Side-chain changes in a nanobody directed at ZapA

The site on ZapA, a cell division protein from Alphaproteobacteria, posed a problem of mixed chemistry. Its helices placed leucine, valine and phenylalanine side chains among acidic, basic and neutral polar groups, and an adjoining loop exposed its backbone. A binder had to cover the nonpolar surface while compensating the polar groups for the water it displaced.

The target sequence was: MAEVKIMVGGRQYAVHCRDGEEARLHQLAGMMSDRVNQVKTGSPGLTEVRQLLFAGLLLADTLSDKALEAPAPAAPAEPAAPPPPVDDPDTLAALAKLAERIEALGDSLAAQLSNA

The starting binder, a nanobody of 121 residues, was: EVQLVESGGGLVQPGGSLTLSCAASGFTSSLYAMAWYRQAPGKKRELVAGISSRGRTRYMDSVKGRFTISRDNAKNSVYLQMNSLRAEDTAVYYCAKLLSLYIDDEELIHWGQGTLVTVSS

Here is the predicted structure of the unmutated complex.
Amino acid sequence: MAEVKIMVGGRQYAVHCRDGEEARLHQLAGMMSDRVNQVKTGSPGLTEVRQLLFAGLLLADTLSDKALEAPAPAAPAEPAAPPPPVDDPDTLAALAKLAERIEALGDSLAAQLSNA
Amino acid sequence: EVQLVESGGGLVQPGGSLTLSCAASGFTSSLYAMAWYRQAPGKKRELVAGISSRGRTRYMDSVKGRFTISRDNAKNSVYLQMNSLRAEDTAVYYCAKLLSLYIDDEELIHWGQGTLVTVSS
Repeated sequence: MAEVKIMVGGRQYAVHCRDGEEARLHQLAGMMSDRVNQVKTGSPGLTEVRQLLFAGLLLADTLSDKALEAPAPAAPAEPAAPPPPVDDPDTLAALAKLAERIEALGDSLAAQLSNA
Repeated sequence: EVQLVESGGGLVQPGGSLTLSCAASGFTSSLYAMAWYRQAPGKKRELVAGISSRGRTRYMDSVKGRFTISRDNAKNSVYLQMNSLRAEDTAVYYCAKLLSLYIDDEELIHWGQGTLVTVSS
């Protein structure tokens, strides 16, 4: 088990990772980093918490769209990029952990807004 | 640097047509929702039409069937085709970059300078 330093949106985070899973963790961090960079583009005043929140919402929106498209795959079995369907156990575990972190960040943000 | 430059506004008679253009730079517009807002004097700025990064569109009720939003990703541009114009459509029209059509947090919205559309006899 090793500590891996992942880069997300220009910030470094430490995550403990099972041996052999480092490449997967970096892949997932890259997906998060792409969304954080999307959120940051043109919005230089966002706090880290809000950057991660909105990045999480972009990812959740993507998951929601894939669920809505499920009944259509038969007719437009498009060259669906083999985006890993959400049924990959490692992907599902990573998304669940991300959701927990987003909820914690969102709770902190809600508390700040309530006290303001 | 995010920039949005609107063009195509002007004076037009009722029933006429205009095409507004929005040239985006400093970001890849196809990754975002893009929208047209308008603001008439003394009124709040309101969403007229939006297009998501996936191509889904949204229109305010009073313009449905008359206005069409579209995008050209190769030109990093967004358009508003306005047909059957009415006096009530007179406003400054703003192109906007949005994170998504569901999120309207002001800190995430980028505005162009606006282009005036006047519909009068």

All structures and effects reported here were computed predictions, not measurements. Residues are numbered sequentially along each chain, without an antibody numbering scheme.

In the starting model, all three of the binder's complementarity-determining loops (CDRs) met the target. CDR1 lay against target Gln38, CDR2 reached target Thr62 and Asp65, and CDR3 spanned the nonpolar surface around target Phe54, the nearby Arg50 and the loop around Gly42. Each step made one change to the running best, initially the starting binder, and was judged against it.

The L31R change in CDR1 was predicted to help binding. Binder Leu31 had offered only a backbone hydrogen bond to target Gln38. Arginine kept that bond, added hydrogen bonding and packing with Gln38, and formed a salt bridge with target Asp34. It also came close to the like charge of target Arg35, but the new polar contacts apparently outweighed any repulsion. The variant became the running best.

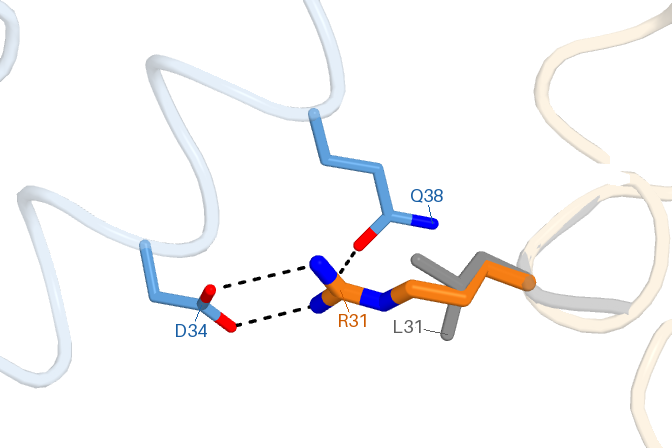
The L31R change, with the old side chain in gray, the new one in orange, and target Asp34 and Gln38 in blue. Each close-up shows one of several predicted models, with close polar atoms joined by dashes; a bond that most other predictions lack is treated as absent in the text.

Predicted binding by the R31K variant trailed that of the running best. Lysine preserved the positive charge but kept only the backbone hydrogen bond to target Gln38, and elsewhere binder Arg54 lost its hydrogen bond to target Thr62. Charge alone therefore seemed insufficient. Arginine's longer reach and flat guanidinium group probably allowed it to engage target Asp34 and Gln38 together, and it was retained.

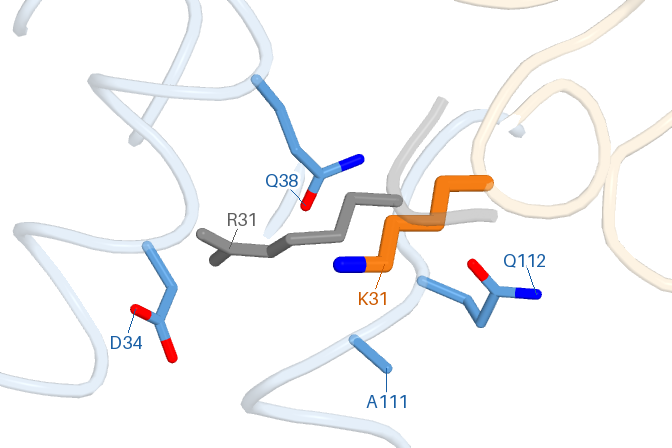
The R31K change, with target residues including Asp34 and Gln38.

The next step was L108G in CDR3, which greatly worsened modelled binding. Binder Leu108 had rested against target Leu46 and Phe54, and with glycine the complex could not be placed reliably. Removing the side chain presumably uncovered nonpolar surface and made the loop more flexible, although the uncertain structure could not confirm either effect. Leucine was kept.

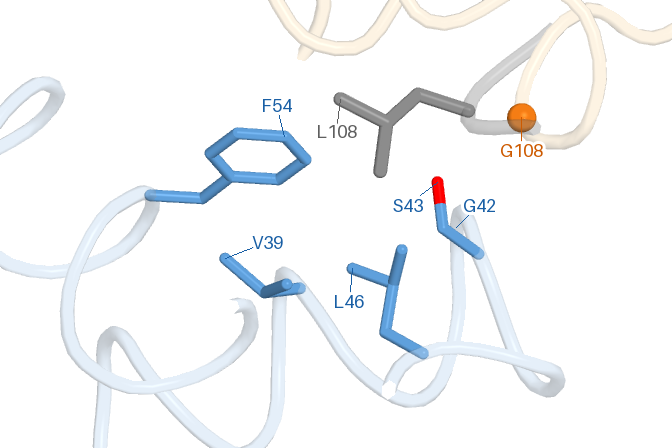
The L108G change, with target Val39, Gly42, Ser43, Leu46 and Phe54.

Following G26L in CDR1, the complex showed essentially unchanged binding in the prediction. Binder Gly26 had only grazed target Thr41, and leucine found no consistent partner, although the binder shifted on the target. A larger nonpolar side chain usually gains little unless it has a surface to bury itself against. The change was not carried forward.

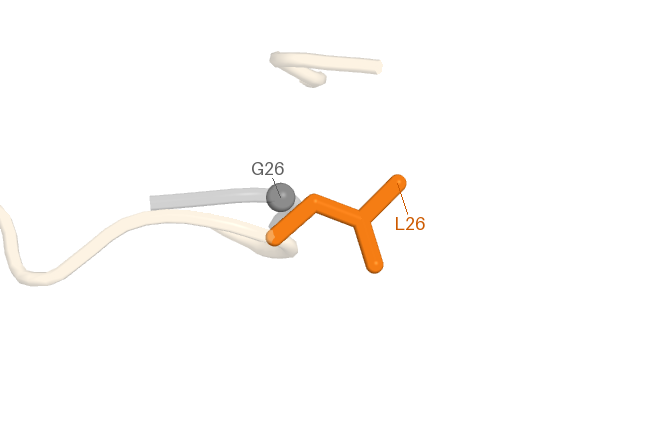
The G26L change, with no target residue near enough to be drawn.

H110N in CDR3 was expected to strengthen the complex with the target. Binder His110 had contacted target Gly42 in the starting model but made no dependable contact in the running best. Asparagine packed against Gly42 and hydrogen-bonded to its backbone. Because glycine leaves its main chain accessible, a compact amide was plausibly well suited to this part of the target loop. Asn110 joined Arg31 in the running best.

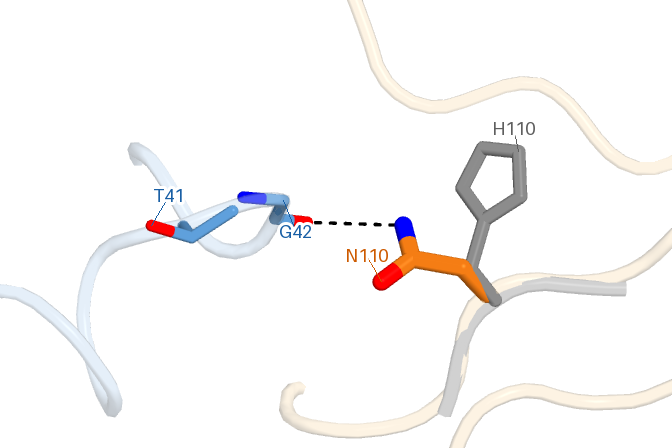
The H110N change, with target Thr41 and Gly42.

In the N110A variant, predicted recognition of the target was poorer than in the running best. Alanine lost both the hydrogen bond and the packing at target Gly42, and new packing of binder Lys97 against target Thr41 did not make up the difference. This suggested that asparagine's advantage lay in its amide group and not merely in being smaller than histidine. Asn110 stayed.

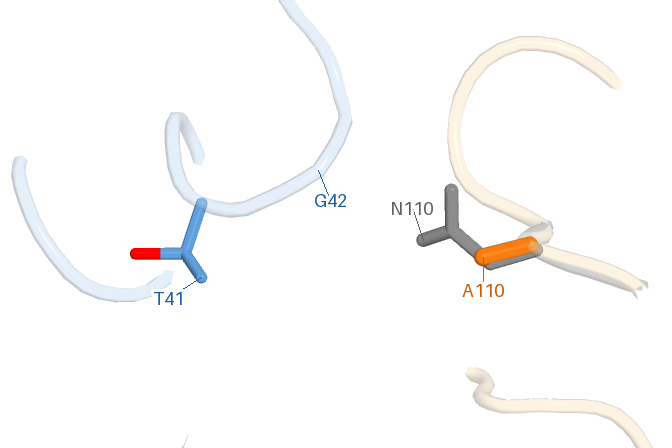
The N110A change, with target Thr41 and Gly42.

The L108F change was computed to hurt binding. Phenylalanine maintained leucine's contacts with target Leu46 and Phe54 and also reached target Val39, so the contacts alone did not explain the loss. A rigid, flat ring may have fitted this surface less comfortably than a branched aliphatic chain, even while touching more of it. The running best kept Leu108.

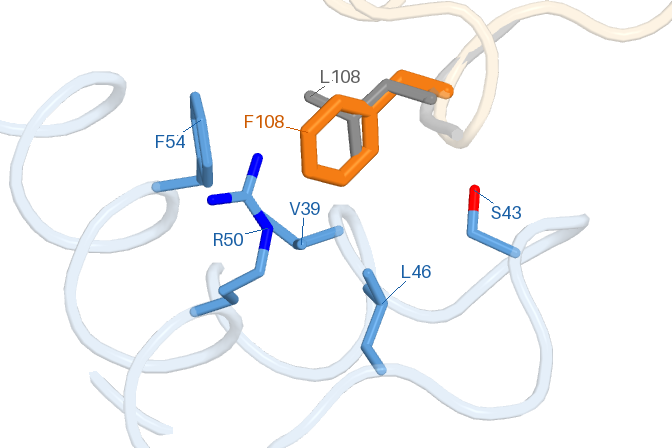
The L108F change, with target Val39, Ser43, Leu46, Arg50 and Phe54.

Modelled binding by the R54K variant resembled that of the running best. In that design, Arg54 of binder CDR2 formed salt bridges with target Asp61 and Asp65 and packed against the latter. Lysine kept only the bridge to Asp65, while binder Arg56 lost its own bridge to that residue. These losses had little apparent cost, perhaps because a remaining positive charge beside the acidic patch was sufficient. With no gain, the change was set aside.

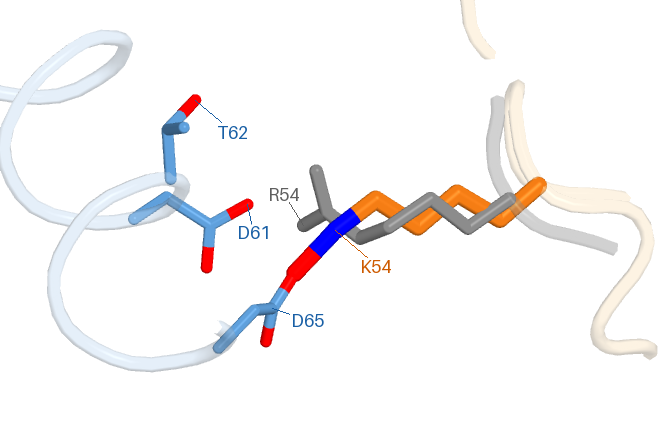
The R54K change, with target Asp61, Thr62 and Asp65.

Next came N110L, which worsened predicted binding. Leucine resembles asparagine in size and branching, but its side chain cannot form hydrogen bonds, and it lost the hold on target Gly42 without finding another. Val2 in the binder framework also ceased to pack against target Thr41. A similar shape without the polar group thus appeared inadequate, and the variant was dropped.

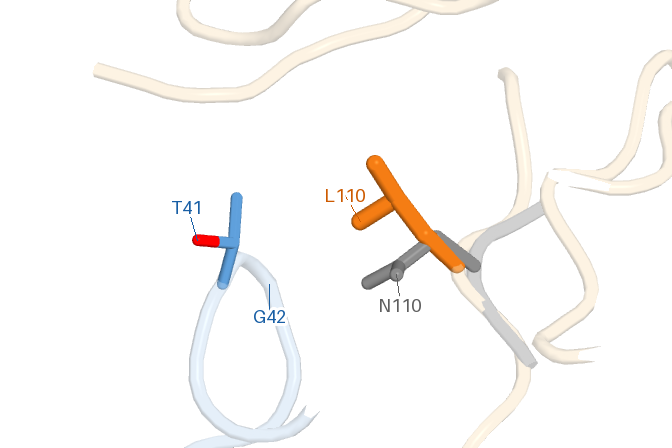
The N110L change, with target Thr41 and Gly42.

Following Y32P in CDR1, the modelled complex showed severely impaired binding. Binder Tyr32 had lain against target Gln38 and hydrogen-bonded to its backbone, whereas the proline variant gave no trustworthy binding arrangement. Proline removes the ring and hydroxyl and also restricts the main chain, so lost contacts and a distorted loop could both have contributed. Tyrosine was retained.

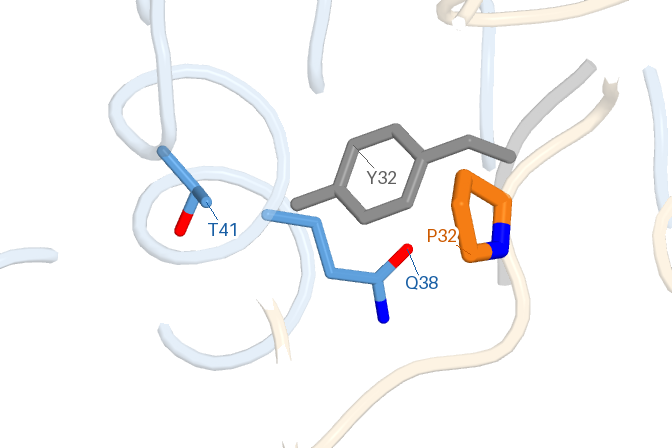
The Y32P change, with target Gln38 and Thr41.

L99W in CDR3 was expected to weaken the complex greatly. Binder Leu99 had nestled among target Val39, Phe54 and Leu58, and with tryptophan the prediction did not settle on a reliable complex. Both side chains are hydrophobic, so the likeliest reading was that the bulky indole could not fit the space that leucine occupied. Leu99 remained in place.

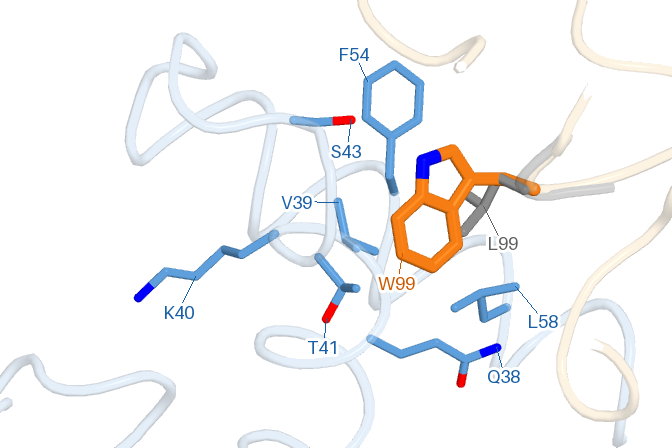
The L99W change, with target residues including Val39, Phe54 and Leu58.

In the R31S variant, computed recognition of the target fell below that of the running best. Serine preserved the backbone hydrogen bond to target Gln38 but lost the other contacts there and the salt bridge to target Asp34. The binder also moved, and its Arg56 no longer paired with target Asp65. Leucine, lysine and serine had all kept the backbone bond, which pointed to the side-chain contacts as arginine's advantage. Arg31 was kept.

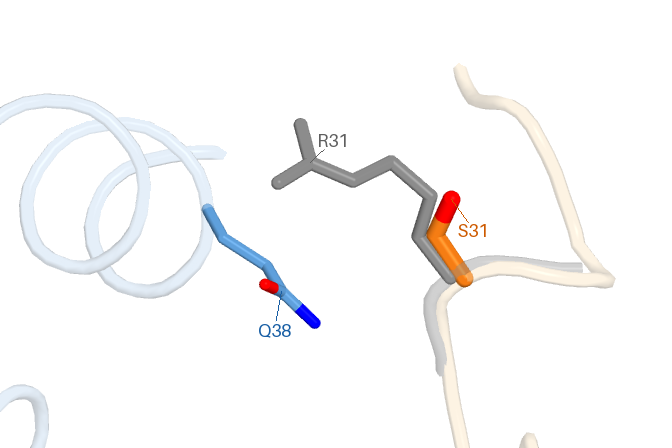
The R31S change, with target Gln38.

The G26A change was about neutral for predicted binding. Alanine, like the glycine it replaced, made only glancing contact with target Thr41. The added methyl group seemed neither to bury useful surface nor to crowd the interface, and the running best kept glycine.

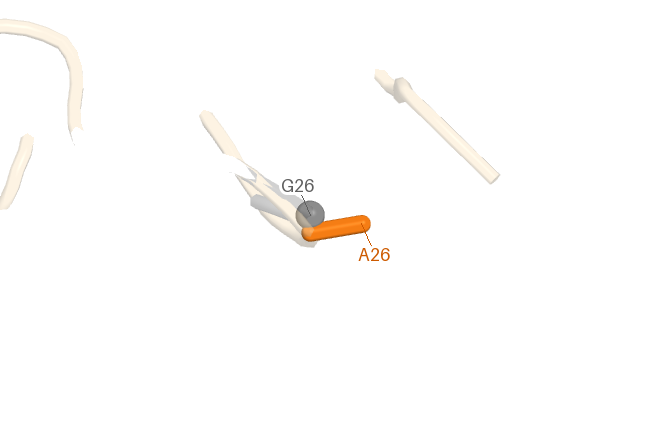
The G26A change, with no target residue near enough to be drawn.

Computed binding by the G26M variant was close to that of the running best. Despite its long, flexible side chain, methionine merely brushed target Thr41, as glycine had. Together with the leucine and alanine results, this suggested that binder position 26 lay at a tolerant margin of the interface. Glycine again stayed.

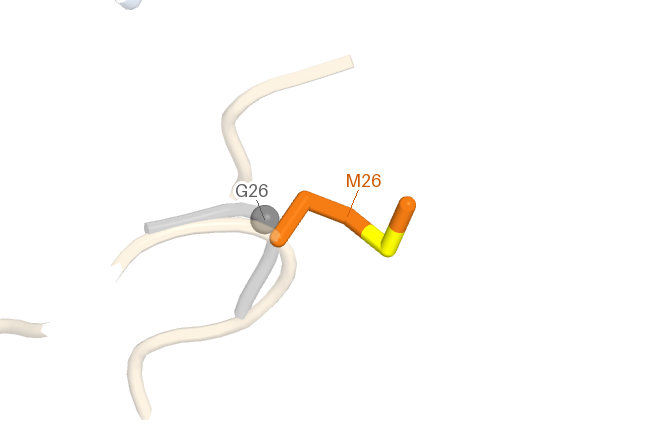
The G26M change, with no target residue near enough to be drawn.

The following step was N110E, which worsened binding in the prediction. Glutamate still packed against target Gly42 but lacked asparagine's hydrogen bond to the backbone, and binder Val2 lost its packing with target Thr41 and Gly42. Polarity alone was apparently not enough. Glutamate is longer, cannot donate a hydrogen bond from its charged side chain and is costly to strip of water, any of which might have mattered. Asn110 was retained.

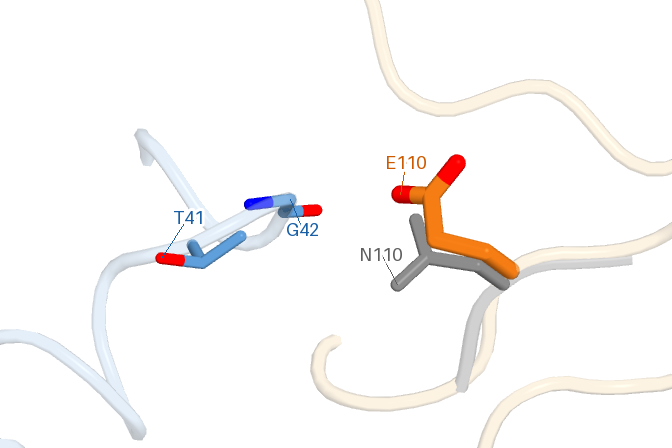
The N110E change, with target Thr41 and Gly42.

Following S100L in CDR3, the complex showed improved binding in the model. Binder Ser100 had made no persistent contact, whereas leucine packed against target Leu57, Leu58 and Asp61. The gain probably came from burying more of the helix surface, extending the nonpolar contact made by the binder's neighboring Leu99. Leu100 was carried forward with Arg31 and Asn110.

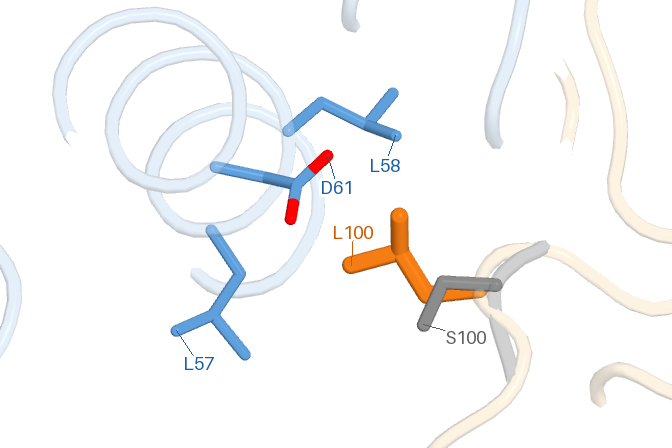
The S100L change, with target Leu57, Leu58 and Asp61.

Y32T was expected to weaken the complex with the target. Tyrosine's packing against target Gln38 and its hydrogen bond to that residue's backbone gave way to a marginal contact. Threonine also carries a hydroxyl, but presumably on too short a side chain to do the same work. Since it lacks proline's backbone restriction, the result implied that the tyrosine side chain itself mattered. The change was not adopted.

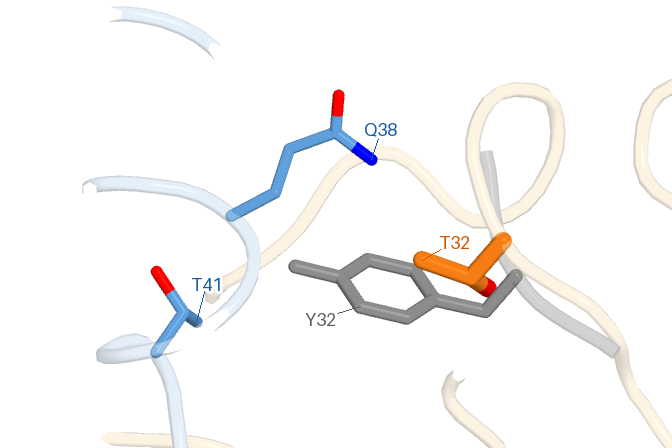
The Y32T change, with target Gln38 and Thr41.

In the L108H variant, predicted recognition of the target was far poorer than in the running best. Histidine lay against target Leu46 and Phe54 just as leucine had, so the contacts did not account for the drop. Burying a polar ring against nonpolar partners may have been costly, on top of the shape mismatch suggested by phenylalanine. Leu108 was kept.

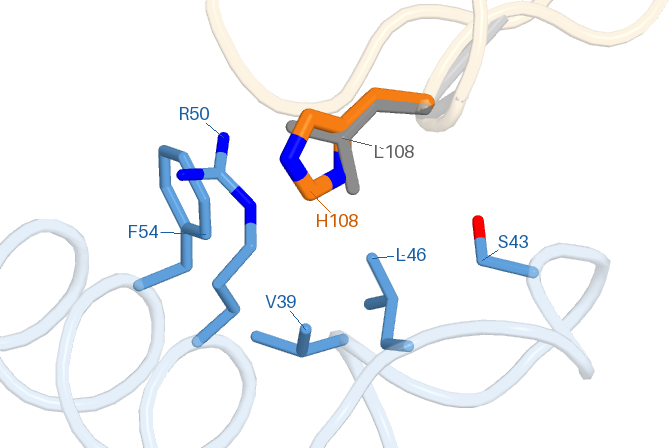
The L108H change, with target Val39, Ser43, Leu46, Arg50 and Phe54.

The best design overall combined L31R, H110N and S100L. Its predicted binding was far better than that of the starting binder, and its interface was modelled with confidence.

Its sequence was: EVQLVESGGGLVQPGGSLTLSCAASGFTSSRYAMAWYRQAPGKKRELVAGISSRGRTRYMDSVKGRFTISRDNAKNSVYLQMNSLRAEDTAVYYCAKLLLLYIDDEELINWGQGTLVTVSS

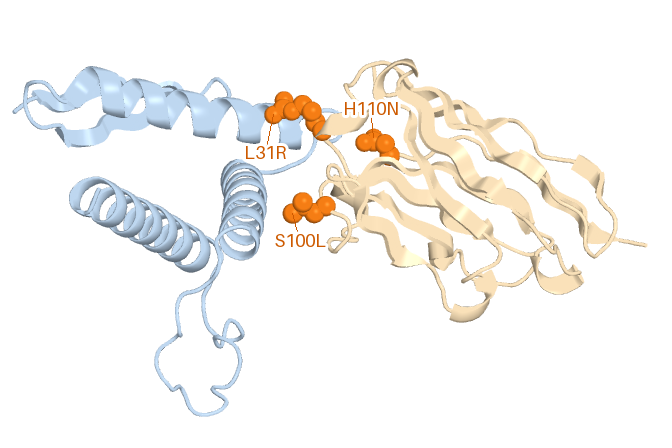
The whole final complex, with the target in pale blue, the binder in pale orange and the side chains that differ from the start as orange spheres.

Taken together, the predictions favored leucines at binder positions 99, 100 and 108 to cover the nonpolar surface formed by target Val39, Leu46, Phe54, Leu57 and Leu58. Around that core they favored specific polar side chains: arginine at binder position 31 for target Asp34 and Gln38, tyrosine at 32 for target Gln38, and asparagine at 110 for the backbone of target Gly42. At binder position 54, facing target Asp65, arginine and lysine served about equally. The final model also paired binder Arg56 with target Asp65, binder Asp105 and Glu107 with target Arg50, binder Lys97 with the backbone of target Thr41, and binder Ile103 with target Phe54, although those positions were not varied.

The predictions weighed most heavily against tryptophan at binder position 99, glycine or histidine at 108, and proline at 32. They also disfavored partial mimics, including lysine at 31, threonine at 32, phenylalanine at 108, and leucine or glutamate at 110, as well as the short side chains of serine at 31 and alanine at 110. Added nonpolar bulk made no appreciable difference at the peripheral position 26, and was favored at position 100, where it could lie against the target's leucines.